A phenylalanine flanked by two lysines on a helix is the landmark of this site on the zebrafish UPF0538 protein C2orf76 homolog. The binder is a 124-residue nanobody, numbered sequentially rather than by an antibody scheme.

Target sequence: MMCDRAVLTVRLVRSFEHRNFKPLVFKDVNLDQTVDEFISFVKQDISVRAGLPPPFRKFDYDTLKIIHQAHGAKTNELVMSLEDDEKLILREGCRLRACGVANETELAFFKMTDYIKFKADPHSEW

Starting nanobody: EVQLLESGGGEVQPGGSLRLSCAASGFTISNYETSWYRQAPGKQREWVSTILRSGKTYYAESVKGRFTISRDNAKNTLYLQMSSLRAEDTAVYYCAKLGDSKYLTYPTRLHTYWGQGTLVTVKP

Predicted complex (target, then binder):
């Protein structure tokens, strides 16, 4: 069976409160790899990627979540369902395809504890 | 109407233990992420712990290994079991529930429901 290759957008979330987002495009992604393998690949890429500001390189991203972009979302915006984390967060040991990742899927990549803290107290930076 | 009622605070010696409770009404606790926060006098409110709808738990680094968040779905109650308490754990502890917004958008429209708090004092 031949592996499908996909184009994925990974939106780095350095901060939910300050809207520090950076979209990255990954081409020729093997959807039959595991979530852990893909996380490692993305982290390696961002460590050497030209043009990525240092704060985005040295952050401990640990969680990928499928983003279903709301109506008209722009490249630098993050619109994300809060209700479906069990379904949309990619599970450890799961393969990307089995987690629902397909060609042109958009993912958010963030630190889970930052996400949890922001959801519980979204006005704390103010 | 969403209501959260904390209890179980009190005075304790260093190294001691307490269990905080948060009785929830107006929503089913297992259908939402719920959290504990704390606020010491003169400081900003600090995240302590969260339990997800799935039951998965997360902790602030300052409390890992000492505090355990849990819930009892039959009693619609959130708990925080605190052990190995230290003076720096002295604070008013609040339970919190994220509001009913289904999407994170910008500008942010998230609203959090808070309880009244329960005071924990760890004697010096």
């Amino acid at each position: 069976m031949m592996c499908d290759r996909a184009v994925l957008t990974v939106r780095l979330v350095r901060s939910f409160e300050h809207r520090n987002f950076k979209p990255l495009v990954f081409k020729d992604v093997n959807l039959d790899q595991t979530v852990d393998e893909f996380i490692s690949f993305v982290k390696q890429d961002i460590s050497v990627r030209a043009g990525l500001p240092p704060p985005f390189r040295k952050f401990d991203y640990d969680t990928l979540k499928i983003i279903h972009q709301a109506h008209g979302a722009k490249t630098n915006e993050l619109v994300m369902s809060l209700e479906d984390d069990e379904k949309l967060i990619l599970r450890e040991g799961c393969r990307l395809r089995a987690c629902g990742v397909a060609n042109e899927t958009e993912l958010a990549f963030f630190k889970m504890t930052d996400y949890i803290k922001f959801k519980a107290d979204p006005h704390s930076e103010w | 109407e969403v209501q959260l009622l904390e209890s179980g605070g009190g005075e304790v010696q260093p190294g001691g233990s307490l269990r905080l409770s948060c009785a929830a009404s107006g929503f089913t606790i297992s259908n939402y992420e719920t959290s504990w926060y704390r606020q010491a006098p003169g400081k900003q409110r600090e995240w302590v712990s969260t339990i997800l709808r799935s039951g998965k738990t997360y902790y602030a680094e300052s409390v890992k290994g000492r505090f355990t968040i849990s819930r009892d779905n039959a009693k619609n109650t959130l708990y925080l079991q605190m052990s190995s308490l230290r003076a720096e754990d002295t604070a008013v502890y609040y339970c919190a529930k994220l509001g009913d917004s289904k999407y994170l958008t910008y500008p942010t429209r998230l609203h959090t429901y808070w309880g009244q708090g329960t005071l924990v004092t760890v004697k010096p």

All structures and outcomes here are computed, and none has been checked by experiment. Each round makes substitutions in the best design so far, called the parent.

## Round 1: Three CDR3 positions

What do K102R, T105L and L110G do together in CDR3?

Result: They are predicted to weaken binding. Neither parent nor variant is placed reliably on the target, so contacts cannot explain why.

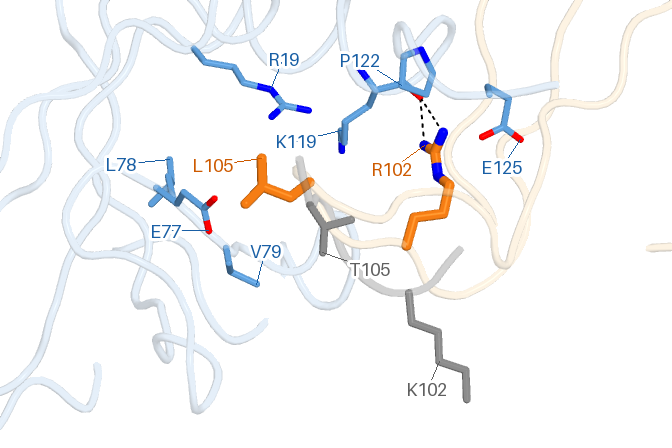
K102R and T105L with target Leu78, Val79 and Lys119, showing old side chains in gray, new ones in orange and target residues in blue. Throughout, dashed lines are the polar contacts of just the one model drawn; the text follows the consensus of the predictions, so the two can differ.

## Round 2: Two loops

How does S54N in CDR2 fare alongside L104I and Y106W in CDR3?

Result: The combination is expected to hurt. The nanobody's placement remains uncertain, and the start stays the parent.

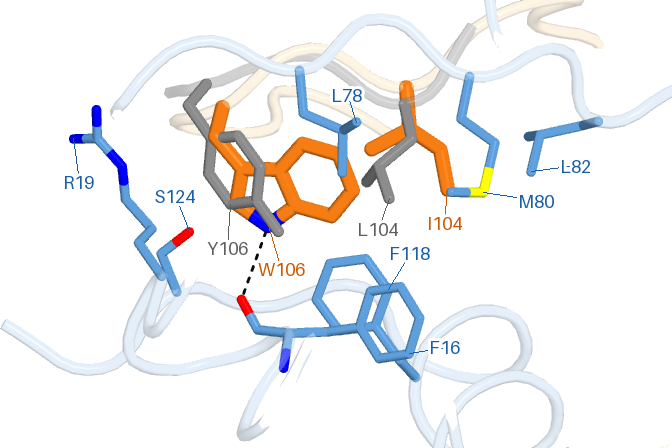
Y106W and L104I with target Phe16, Met80, Leu82 and Phe118.

## Round 3: Charge in CDR3

What if K102Y removes a positive charge while T112E adds a negative one?

Result: Predicted binding weakens. Without a trustworthy model of the complex, the loss cannot be traced to any contact.

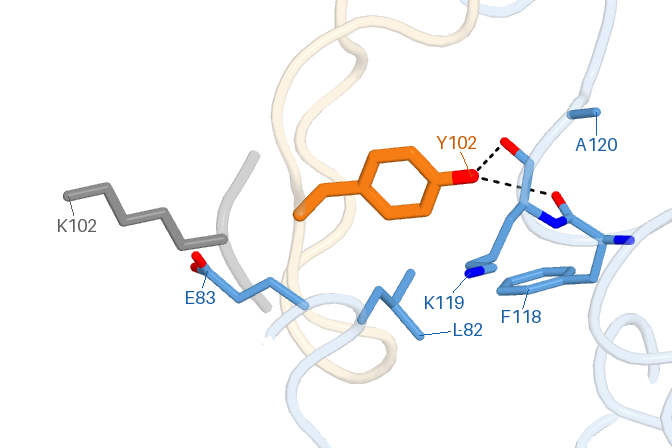
K102Y with target Leu82, Glu83 and Lys119.

## Round 4: Redistributing bulk

What comes of combining K102R, Y103G and Y106W in CDR3?

Result: The trio is predicted to strengthen binding greatly, and this variant becomes the parent. The nanobody now has a well-defined position. Its Trp106 lies against target Phe16, Arg19, Leu78, Met80 and Phe118, hydrogen-bonds to the Phe16 backbone, and pairs its own backbone with that of Met80. The backbone of binder Gly103 bonds to target Glu83, which binder Arg102 only grazes.

Y103G is the only substitution not already seen in a losing round, and glycine may let the loop bend into place. It is never tested alone, however, so the credit stays shared.

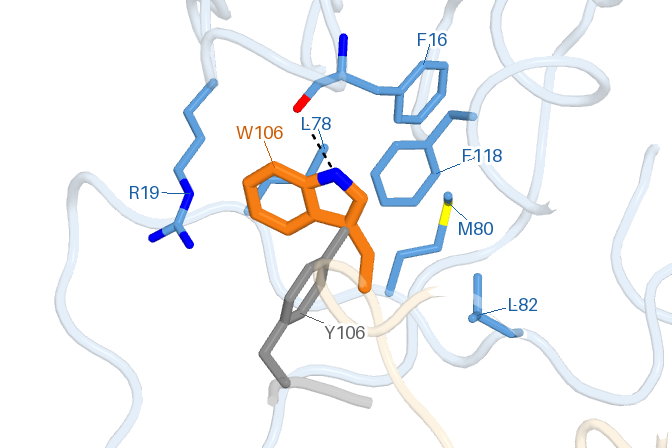
Y106W, with the old binder laid onto the new pose, among target Phe16, Arg19, Leu78, Met80 and Phe118.

## Round 5: Proline at 109

How does CDR3 respond to R109P?

Result: This substitution is expected to hurt. Binder Arg109 forms a salt bridge with target Glu17 and hydrogen-bonds to the backbones of Phe118 and Ala120. Proline still touches target Phe118 and Asp121 but can make none of those bonds. Binder Gly103 and Leu110 also lose backbone bonds, suggesting a wider disturbance that new contacts near the target's C-terminus do not offset.

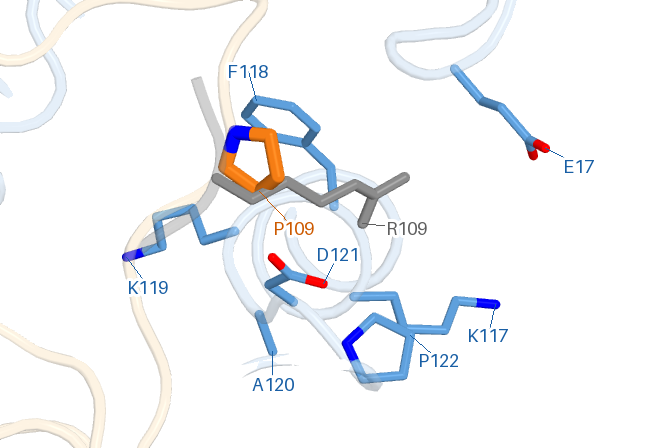
R109P with target Glu17, Phe118, Ala120 and Asp121.

## Round 6: Two histidines and a leucine

What happens when Y58H in CDR2 joins L104H and T105L in CDR3?

Result: The set is predicted to weaken binding sharply. In the parent, Tyr58 rests on target Met112, Thr113 and Ile116, binder Leu104 pairs backbones with target Leu82, and binder Thr105 meets target Met80 and Ser81. The variant can no longer be placed with confidence. Two contact patches change at once, so no single substitution takes the blame.

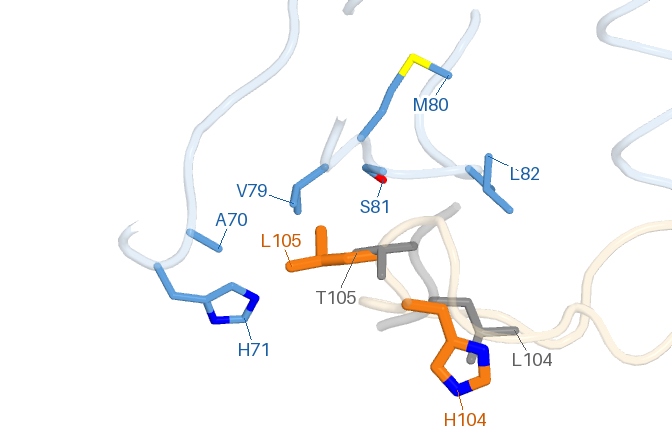
T105L and L104H with target Met80, Ser81 and Leu82.

## Round 7: Trading polarity

What if L104Q makes one CDR3 position polar while T112V makes another nonpolar?

Result: The pair is expected to help, and both are carried forward. Binder Gln104 keeps the backbone bond to target Leu82 and now also leans against that residue. Binder Val112 gives up threonine's hydrogen bond to the target Asp121 backbone, but nestles against Ala120 and Ser124 while keeping its backbone bond to the latter. Closer packing at either position could account for the gain.

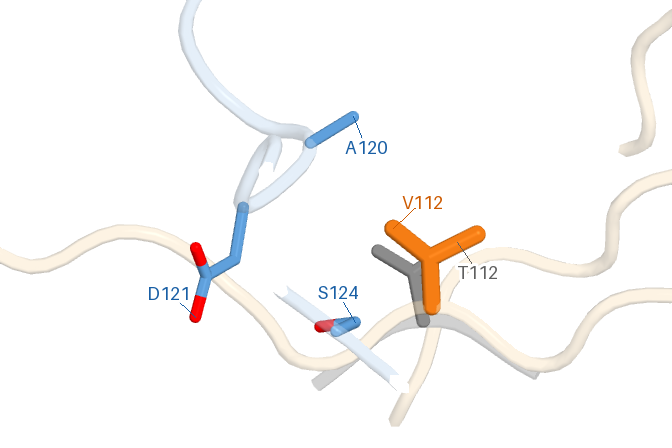
T112V with target Ala120, Asp121 and Ser124.

## Round 8: The ring at 106

What does the smaller aromatic ring of W106Y do?

Result: It is predicted to strengthen binding and joins the parent. Binder Tyr106 preserves the hydrogen bonds to target Phe16 and Met80 and still sits among Phe16, Phe21, Leu78 and Phe118. Its packing shifts from target Arg19 to Met80, which binder Thr105 releases. Both rings offer a hydrophobic face and a hydrogen-bond donor, so tyrosine may simply fit this pocket better.

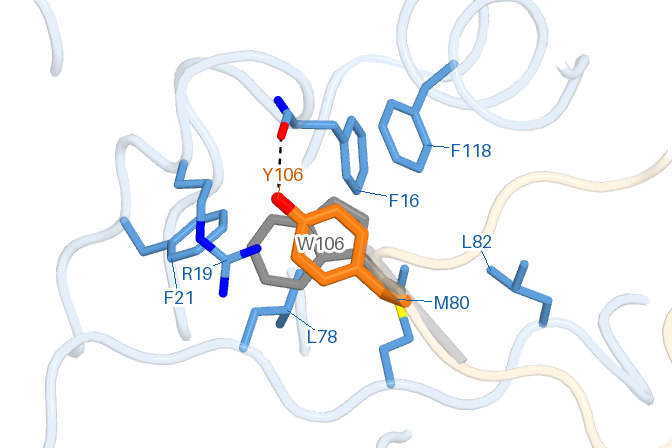
W106Y with target Phe16, Phe21, Leu78, Met80 and Phe118.

## Round 9: Lysine at 102

Does it matter if R102K restores the starting residue?

Result: Predicted binding is essentially unchanged, and the parent keeps Arg102. Either side chain only brushes target Glu83, which suggests that K102R contributes little in round 4.

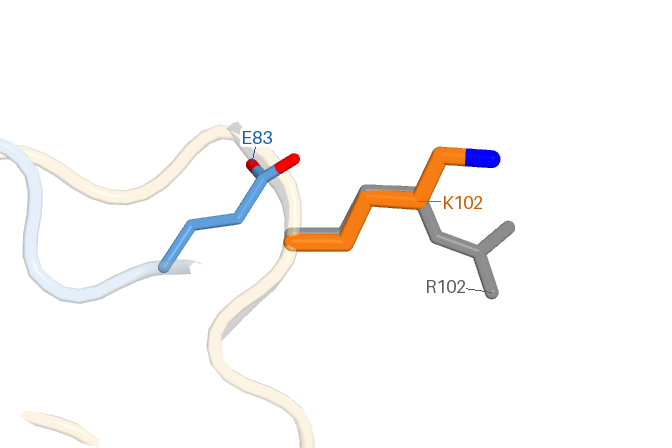
R102K with target Glu83.

## Round 10: Serine at 104

What follows when Q104S shortens this side chain?

Result: No real change in binding is expected, so Gln104 stays. Serine retains both the backbone bond and the packing with target Leu82. Binder Arg53 and Ser54 lose their contacts with target Glu86 at no evident cost.

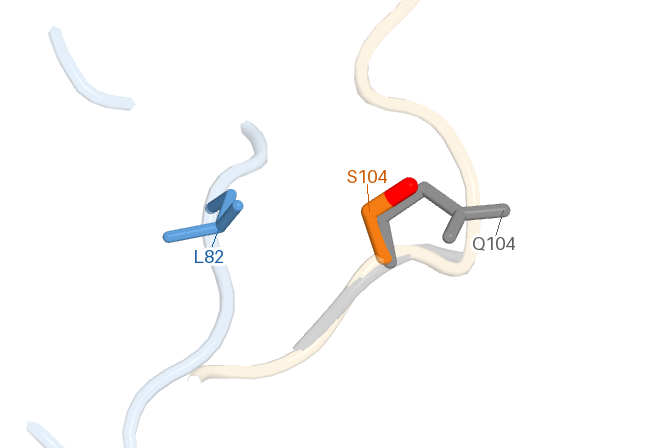
Q104S with target Leu82.

## Round 11: Aromatics in two loops

How do Y58F in CDR2 and S101Y in CDR3 fare together?

Result: They are expected to hurt slightly. Binder Phe58 covers target Met112, Thr113 and Ile116 just as tyrosine does. Binder Ser101 fits against target Leu82 and Glu83, whereas Tyr101 hardly meets them, and the bond from binder Gly103 to Glu83 disappears. Bulk at 101 seems the likelier cause, though it is not isolated.

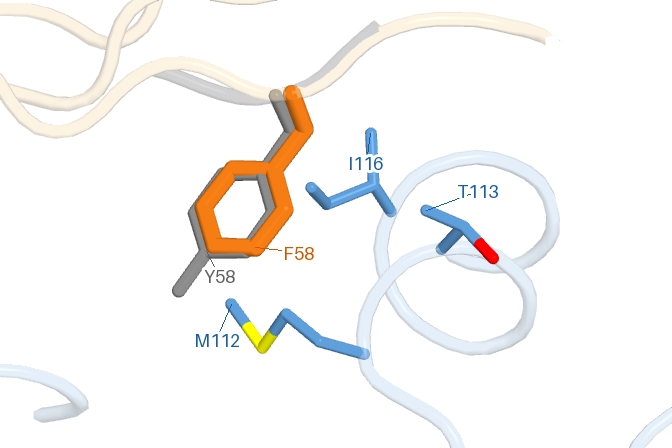
Y58F with target Met112, Thr113 and Ile116.

## Round 12: Glutamate at 98

What does L98E do at the base of CDR3?

Result: It is predicted to weaken binding severely. Binder Leu98 lies against target Lys119, but glutamate forms no lasting target contact despite its complementary charge. Leucine probably suits the lysine's hydrocarbon stem, while an acid would be costly to bury there.

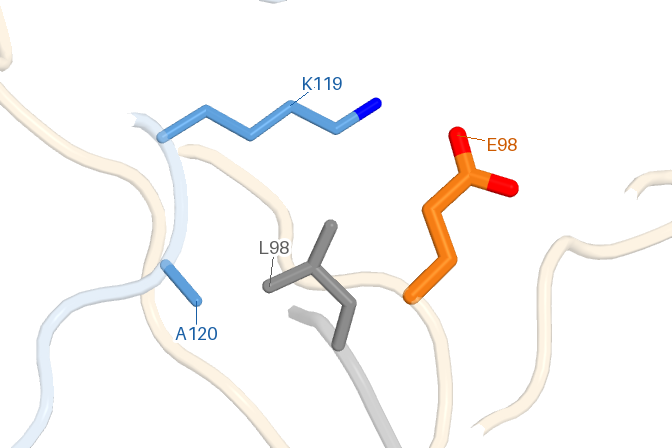
L98E with target Lys119 and Ala120.

## Round 13: Positions 58 and 98

What about the uncharged L98Q, paired with Y58I?

Result: Weaker binding is predicted. Binder Gln98 only skims target Lys119 and Ala120, and binder Ile58 keeps target Met112 and Ile116 but loses Thr113. This fits a preference for a nonpolar residue at 98, although losing the ring at 58 may contribute.

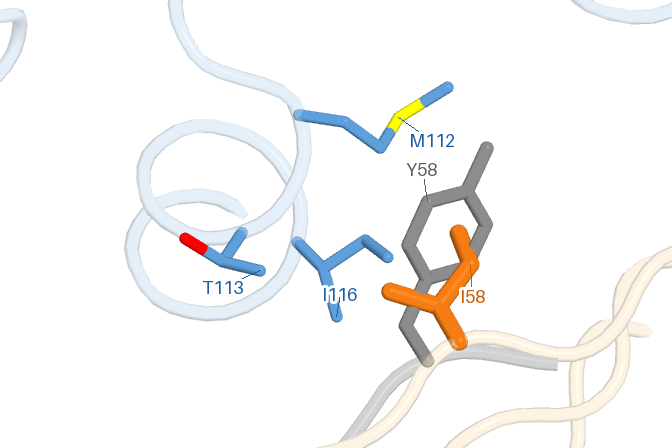
Y58I with target Met112, Thr113 and Ile116.

## Round 14: Larger hydrophobic residues

What effect do Q104F and T105M have in CDR3?

Result: Binding is expected to stay about level, and the parent stands. Binder Phe104 makes the same contacts with target Leu82 as glutamine. Binder Met105 reaches beyond target Ser81 to Val79 and Met80, yet the added contact brings no clear net benefit.

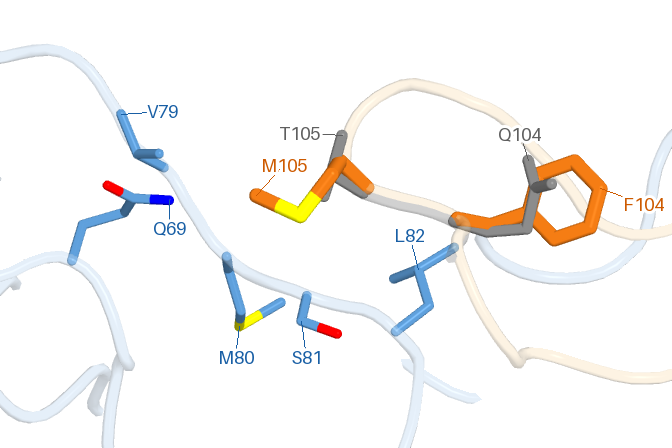
T105M and Q104F with target Val79, Met80, Ser81 and Leu82.

## What the target wants

The best design is the round 8 variant, which differs from the start by K102R, Y103G, L104Q and T112V. Tyr106 is the starting residue, so tryptophan is not needed for the overall predicted gain.

Final sequence: EVQLLESGGGEVQPGGSLRLSCAASGFTISNYETSWYRQAPGKQREWVSTILRSGKTYYAESVKGRFTISRDNAKNTLYLQMSSLRAEDTAVYYCAKLGDSRGQTYPTRLHVYWGQGTLVTVKP

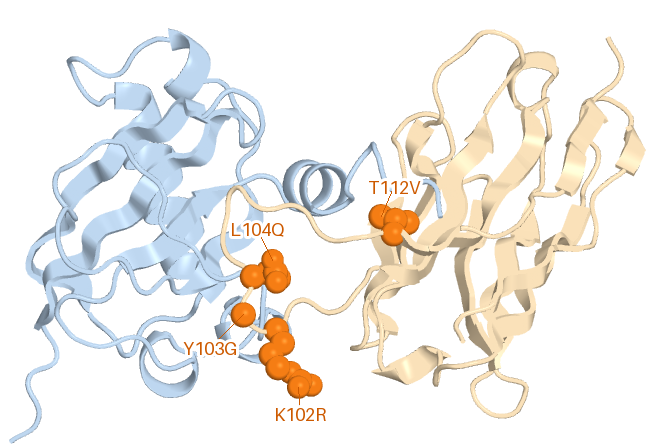
The final complex, with the target pale blue, the binder pale orange and side chains that differ from the start as orange spheres.

The predictions favor a CDR3 that bonds through its backbone to target Met80, Leu82, Glu83, Lys119 and Asp121, with binder Tyr106 in the hydrophobic pocket around target Phe16 and Phe118. They favor nonpolar Leu98 against target Lys119, whose charge is met by binder Glu33, and probably an aromatic residue at binder position 58. Binder Gly103 and Val112 belong to favored combinations, though neither is tested alone, while positions 102 and 104 tolerate some variety. The predictions argue against glutamate at 98 and proline at 109 and, less certainly, against glutamine at 98 or bulk at 101.